The starting design was an 85-residue helical minibinder, set against a SWIM-type domain-containing protein from a Planctomycetaceae bacterium. All structures and binding effects described here were computed, and none was measured.

The target's sequence: MNRSVLELHLMGAFNRTRAKQAEVEAKVAAGQCLIDGCTCKPRSRGLCDHHRMLFYYELRHLDTPEERAKFEADQVRDGKILLPGESVKTKRRARSPFTKVG

The starting binder's sequence: GAEDLFYRLMAFETNDMALELRFFLGIHREAKRMISSPRKRRRLDRLMREARRLLRRVEERGDVSDRLMEELADIMVDFRRVVSN

In silico complex, binder last:
Amino acid sequence: MNRSVLELHLMGAFNRTRAKQAEVEAKVAAGQCLIDGCTCKPRSRGLCDHHRMLFYYELRHLDTPEERAKFEADQVRDGKILLPGESVKTKRRARSPFTKVG
Amino acid sequence: GAEDLFYRLMAFETNDMALELRFFLGIHREAKRMISSPRKRRRLDRLMREARRLLRRVEERGDVSDRLMEELADIMVDFRRVVSN
């Protein structure tokens, strides 16, 4: 993890809202790529190979390490990619089918 | 024009990285047929050699690492620059 990304992490720049975190957890539990509308299975960082490649393509457009760190932090915060090595708990495994109303 | 080829490349979605790289190579060959500049054609030849190296890593070693994706992204940036003038 480069220094700019570490500094943004320490400042909480990667933190998702509760609603966005729930969306991420739901997509991970369903085995879905985090990108809206994508039908491909994720392989790493919550993204399929195609969208992971596009993420790096967008980073490559940016001229400075600061711009790249900001872009990455924004995508993580917005639930479009996971941090490297991030573990996301799946809610689907925590529910018994016998506890649902109705 | 040749810039439309880049958008076709961006829109091609698959979970098969070898297929994506083979499509990528086809798009580069098509762009080379449309471009007359010797400098741009030499640049396309270099990008195609780099993409073929990546394809071998995928087919022979199953390489779908973030490093491979970063290398492919570099090729995509250069490709867009060649076809966009």

The binder laid its fourth helix along a helical stretch of the target. Binder residues M69, L72, A73, M76 and V77 together covered the target's M53, Y56 and Y57, with E70 also resting against Y56. Polar links ran alongside: the binder's D66 and D74 formed salt bridges with the target's R52 and R60, and its R80 hydrogen-bonded to Y57. From the first helix, the binder's F6 and M10 also met Y57, while the following loop and E20 of the second helix gathered around the target's H50. Each mutant was made from the running best and compared with it, beginning with this design.

D74E, in the binder's fourth helix, was predicted to bind far more weakly. The aspartate had lain against the target's R60 and formed a salt bridge with it. The mutant could not be placed on the target with confidence, so its contacts are unknown. Glutamate keeps the charge but carries it one carbon farther out, which suggests that reach mattered as well as charge.

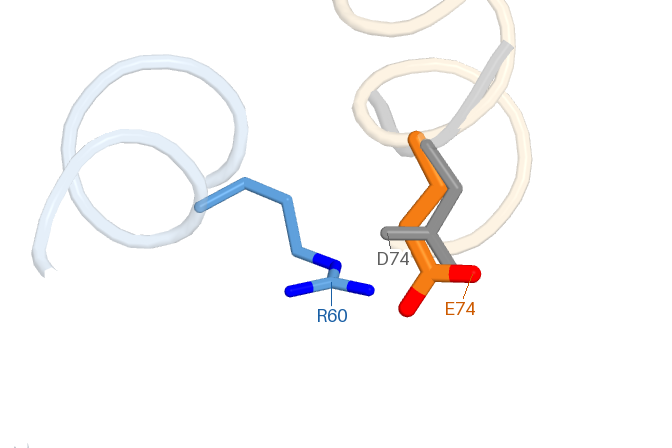
D74E overlaid on the earlier design's pose beside the target's R60, with the old side chain in gray, the new one in orange and target residues in blue. The close-ups each come from a single predicted structure, whose polar contacts are dashed; the description keeps to bonds found in a majority of the models.

With V77P, one turn along the same helix, the predicted effect was strongly negative. Valine had filled the space against the target's Y57 and R60, and the proline version had no reliable bound model. Proline lacks the backbone NH that a helix needs for hydrogen bonding, so it may have bent the binder's main contact surface.

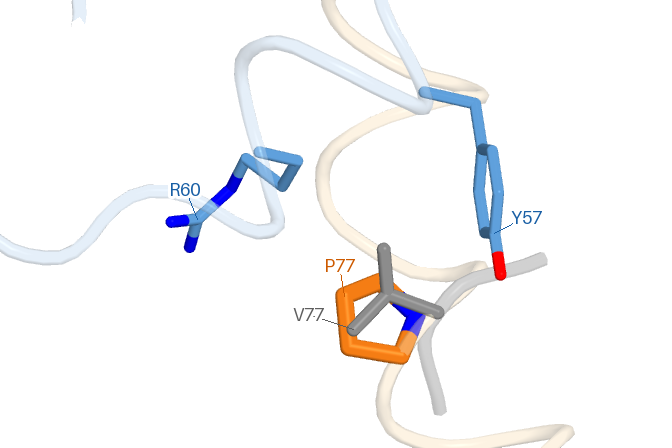
V77P superimposed on the earlier pose, with the target's Y57 and R60.

E70I was predicted to improve binding greatly, and it became the running best. Both the glutamate and the isoleucine sat against the target's Y56, but a branched hydrocarbon is plausibly a better partner for a tyrosine ring than a carboxylate that prefers water. Farther along the helix, the binder's A73 gained contact with the target's R60, and V77 with H61. The binder's E20 lost its hydrogen bond to H50, and D74 no longer packed against R60, though their salt bridge remained.

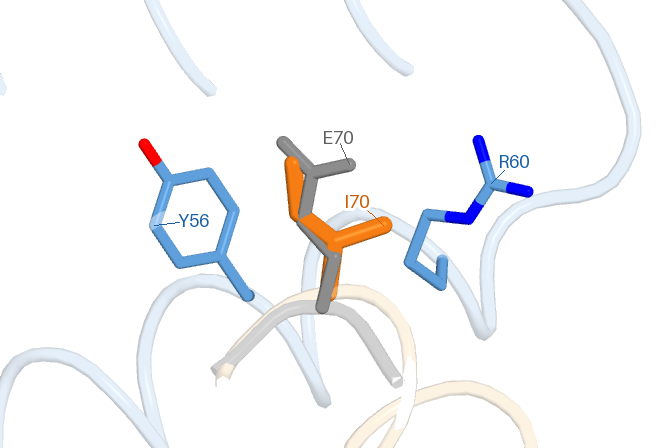
E70I shown with the target's Y56 and R60.

The modelled interaction got much weaker with V64D, in the loop leading into the binder's fourth helix. Valine had nestled against the target's R43 and D49 while its backbone hydrogen-bonded to R52. Aspartate kept that backbone bond and made a salt bridge with R43, but the packing disappeared, as did the contact between the binder's A73 and the target's R60. An exposed salt bridge was apparently poor payment for the lost packing, and the new negative charge may have sat uneasily near D49.

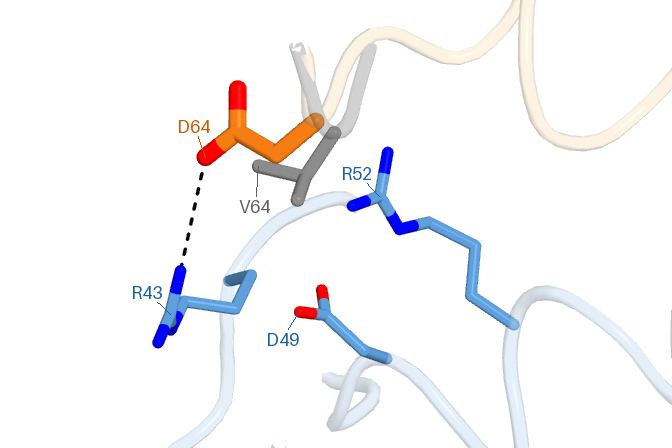
V64D among the target's R43, D49 and R52.

M76E was predicted to be very harmful. This fourth-helix methionine had reached across the target's M53 and Y57, in the middle of the nonpolar patch. No trustworthy complex emerged for the glutamate. A likely explanation is the cost of stripping water from a charged group and burying it against residues that offer no opposite charge.

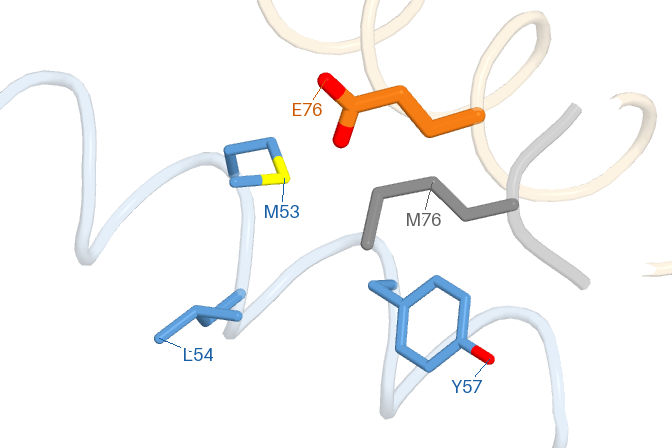
M76E near the target's M53, L54 and Y57.

For R80P, near the end of the fourth helix, the prediction was much weaker binding. Arginine had hydrogen-bonded to the target's Y57, whereas proline made no lasting contact with the target. The binder's E20 regained its hydrogen bond to H50, but that did not make up the difference. Either the missing bond to Y57 or a disturbed helix could have been responsible, and this mutant alone could not separate the two.

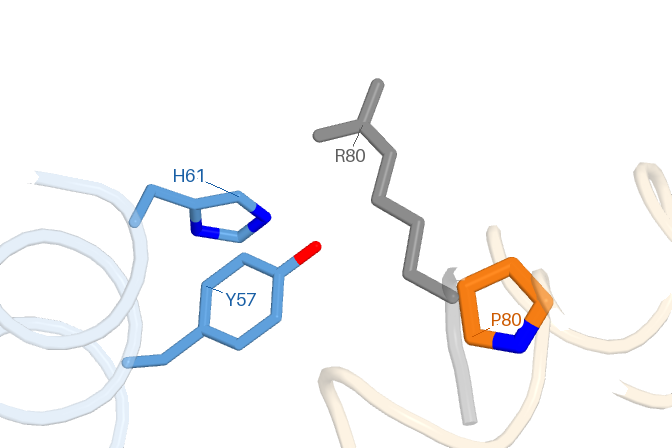
R80P with the target's Y57 and H61.

L72I was predicted to impair binding. Leucine and isoleucine both touched the target's M53 from the fourth helix, so the differences lay elsewhere. The binder's A73 lost the target's R60 and V77 lost H61, while the hydrogen bond from E20 to H50 returned. Isoleucine branches closer to the backbone than leucine, and that may have nudged the helix enough to loosen contacts farther along it.

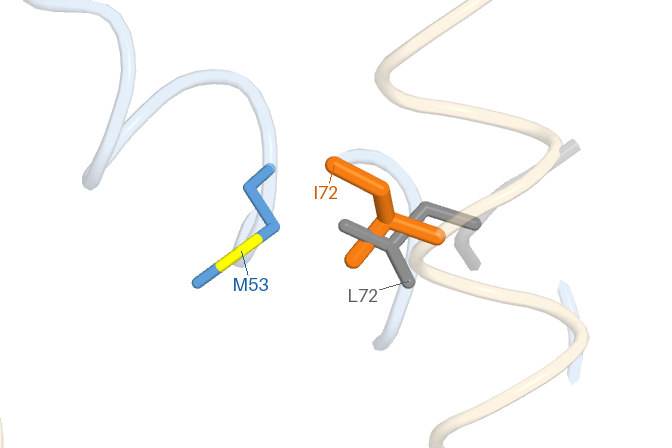
L72I next to the target's M53.

T14V, in the loop after the binder's first helix, had a large negative predicted effect. Threonine had only grazed the target's H50, and the mutant's binding position was too uncertain to interpret, so the contacts do not explain this result. The two side chains are nearly the same shape, and one possibility is that the threonine hydroxyl helped the loop hold its conformation.

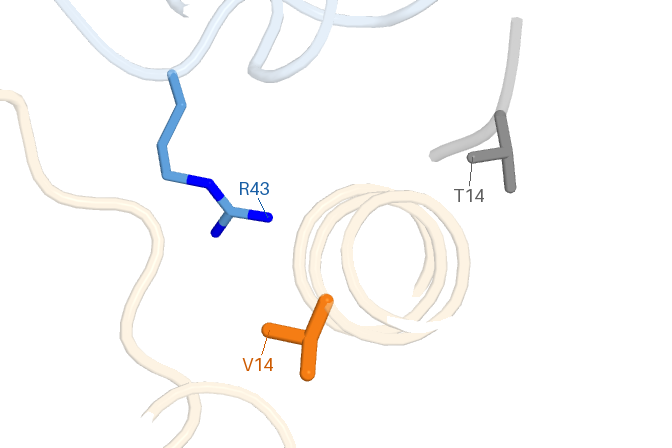
T14V placed on the earlier design's pose, with the target's R43.

L21M, in the binder's second helix, was predicted to bind more tightly and was carried forward alongside E70I. Neither leucine nor methionine kept any regular contact with the target. The neighboring E20, however, gained both packing and a hydrogen bond with the target's H50, while the binder's M17 drew back from D49. The effect was presumably indirect, with the more flexible methionine altering how the second helix settled within the binder.

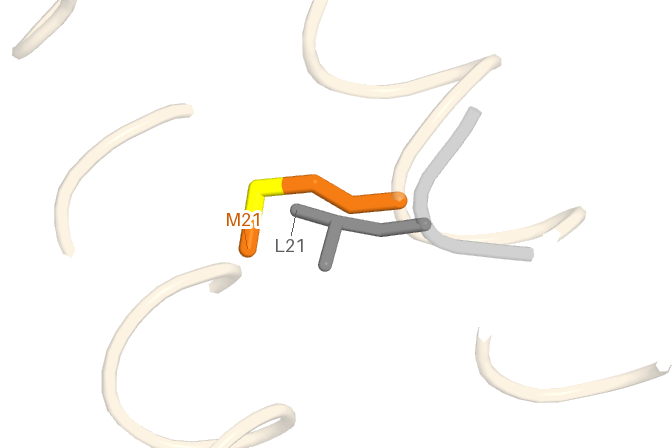
L21M, with no target residue close enough to be drawn.

R80L was predicted to weaken the interaction severely, and the resulting model of the complex was unreliable. Leucine is comfortable in a helix but cannot reproduce the arginine's hydrogen bond to the target's Y57. Taken with the proline mutant, this pointed to the loss of the arginine itself as a problem, beyond any damage to the helix.

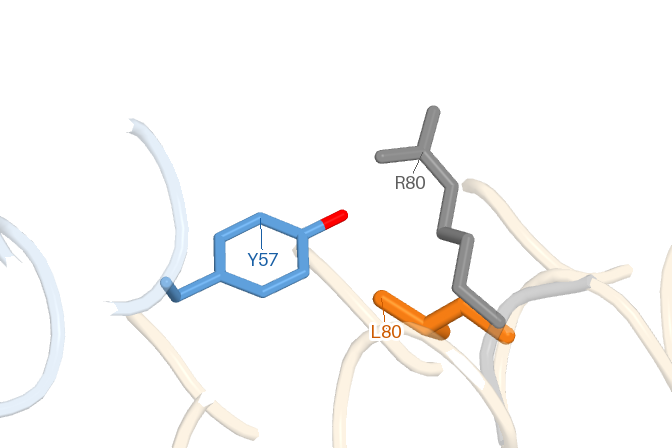
R80L overlaid on the earlier pose beside the target's Y57.

The predicted interaction fell off sharply with M17H, in the second helix. Methionine had brushed the target's D49 and M53, and histidine settled against D49 alone. The binder's E20 also lost contact with the target's M53, and A73 with R60. A rigid, polar ring may have fitted this edge of the nonpolar patch less well than a pliable methionine, shifting other contacts as a result.

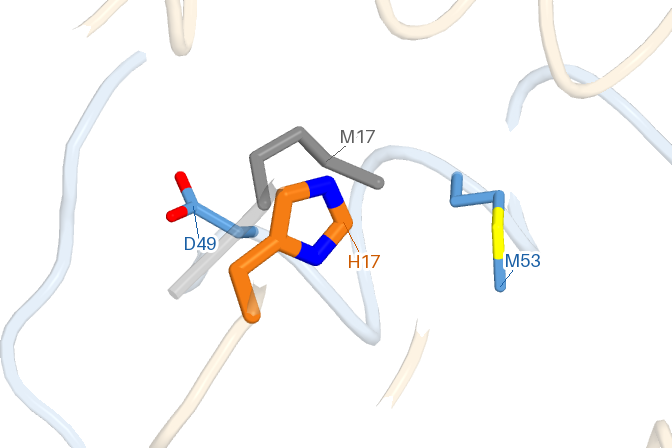
M17H with the target's D49 and M53.

D66E, at the start of the fourth helix, was predicted to be highly detrimental. The aspartate had formed a salt bridge with the target's R52, hydrogen-bonded to Y56 and rested against that same tyrosine. With glutamate, no dependable binding arrangement was found. As at position 74, the charge was unchanged, so the extra carbon probably made it hard to meet the same partners.

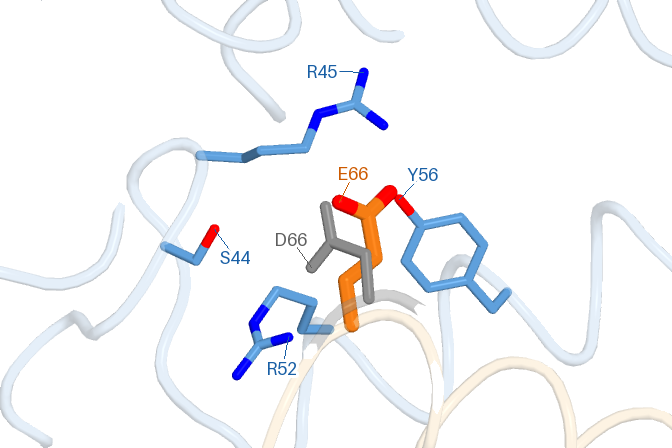
D66E superimposed on the earlier pose, surrounded by the target's S44, R45, R52 and Y56.

With I70N, predicted binding became far weaker. In the running best, this isoleucine lay against both Y56 and R60 of the target. The asparagine mutant's placement was uncertain, leaving no new contacts to compare. Both polar residues seen here, glutamate and asparagine, fared much worse than isoleucine, which supports the idea that the site favors a nonpolar surface.

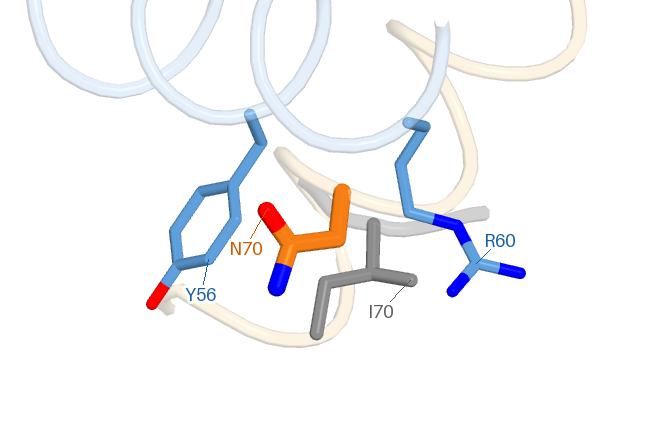
I70N set on the earlier design's pose, with the target's Y56 and R60.

R80N was predicted to impair binding heavily, and it gave no convincing model of the bound state. Asparagine can form hydrogen bonds, but it is uncharged and much shorter than the arginine that had reached the target's Y57. Proline, leucine and asparagine all lack that long, positively charged side chain, so its reach, its charge or both seemed to matter.

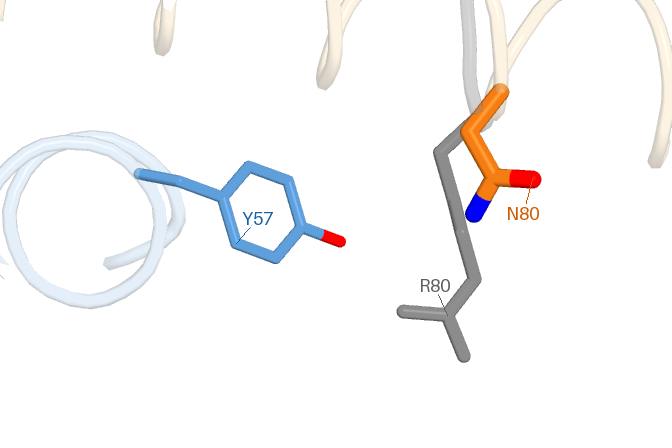
R80N overlaid on the earlier pose near the target's Y57.

E20F, in the second helix, was predicted to be helpful and became the new running best. Glutamate had hydrogen-bonded to the target's H50 and touched both H50 and M53, while phenylalanine kept only the contact with M53. In the adjoining loop, the binder's N15 gained packing against the target's C48 and hydrogen bonds to the backbone of D49 and H50. The binder's F12 lost its backbone hydrogen bond to H50, and L72 came away from M53. Aromatic rings pair well with methionine, so the gain may have come from better coverage of M53, from the rearranged loop, or from both.

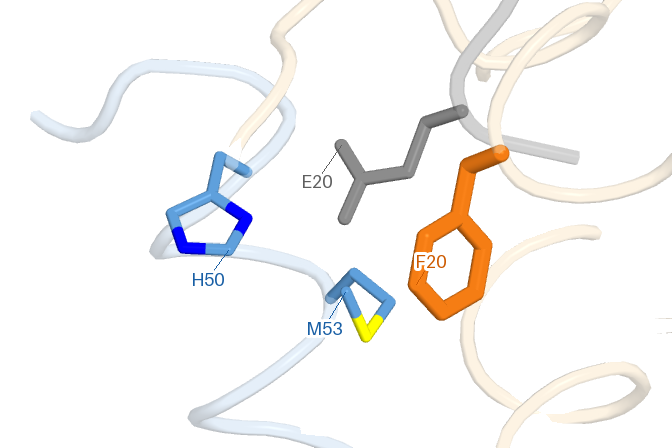
E20F beside the target's H50 and M53.

F6Y, in the first helix, was predicted to bind much more weakly. Phenylalanine had rested against the target's Y57, and the tyrosine version could not be positioned with any certainty. The only addition was a hydroxyl at the tip of the ring, which may have been crowded or buried without a hydrogen-bonding partner.

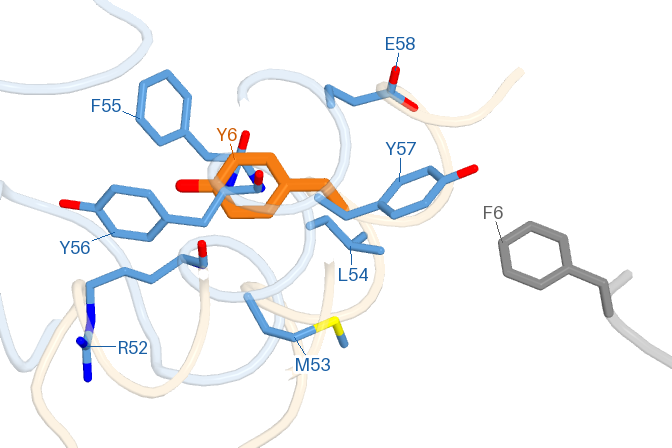
F6Y placed on the earlier pose, alongside target residues R52 through E58.

The best design overall was E20F/L21M/E70I. It was predicted to bind far more tightly than the starting design, and its interface was modelled with confidence.

Its sequence: GAEDLFYRLMAFETNDMALFMRFFLGIHREAKRMISSPRKRRRLDRLMREARRLLRRVEERGDVSDRLMIELADIMVDFRRVVSN

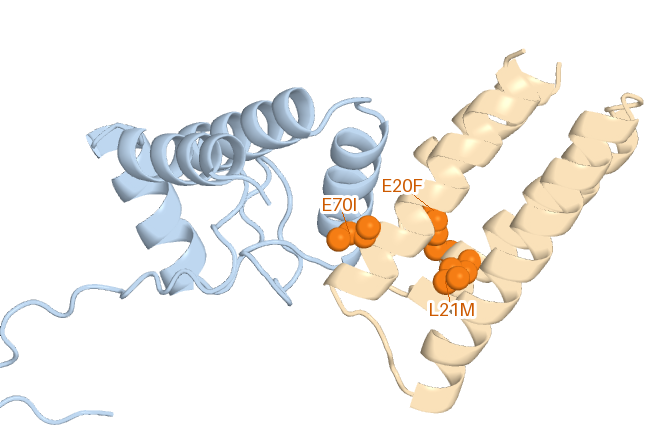
The whole final complex, with the target in pale blue, the binder in pale orange and the side chains that differ from the start as orange spheres.

For this target, the predictions favored a nonpolar surface over M53, Y56 and Y57. The binder's fourth helix supplied most of it through M69, I70, A73, M76 and V77, with F6 and M10 joining at the target's Y57 and M17 and F20 at its M53. Binder position 70 did best with a branched hydrophobic side chain and position 20 with an aromatic ring. Position 6 preferred phenylalanine, 64 valine, 72 leucine, and 17 and 76 methionine. Behind the interface, methionine was favored at 21.

Around that core, the predictions favored polar side chains of particular lengths: short aspartates at binder positions 66 and 74 for the target's R52 and R60, and a long arginine at 80 for its Y57. The final model also had the binder's N15 bonded to the target backbone and its R81 paired with the target's D63, though neither position was varied. The changes to avoid were prolines in the fourth helix, polar or charged groups in place of nonpolar contacts, longer acids at the salt bridges, and removal of the hydroxyl at the binder's T14. Even swaps between closely similar residues could carry a large predicted cost.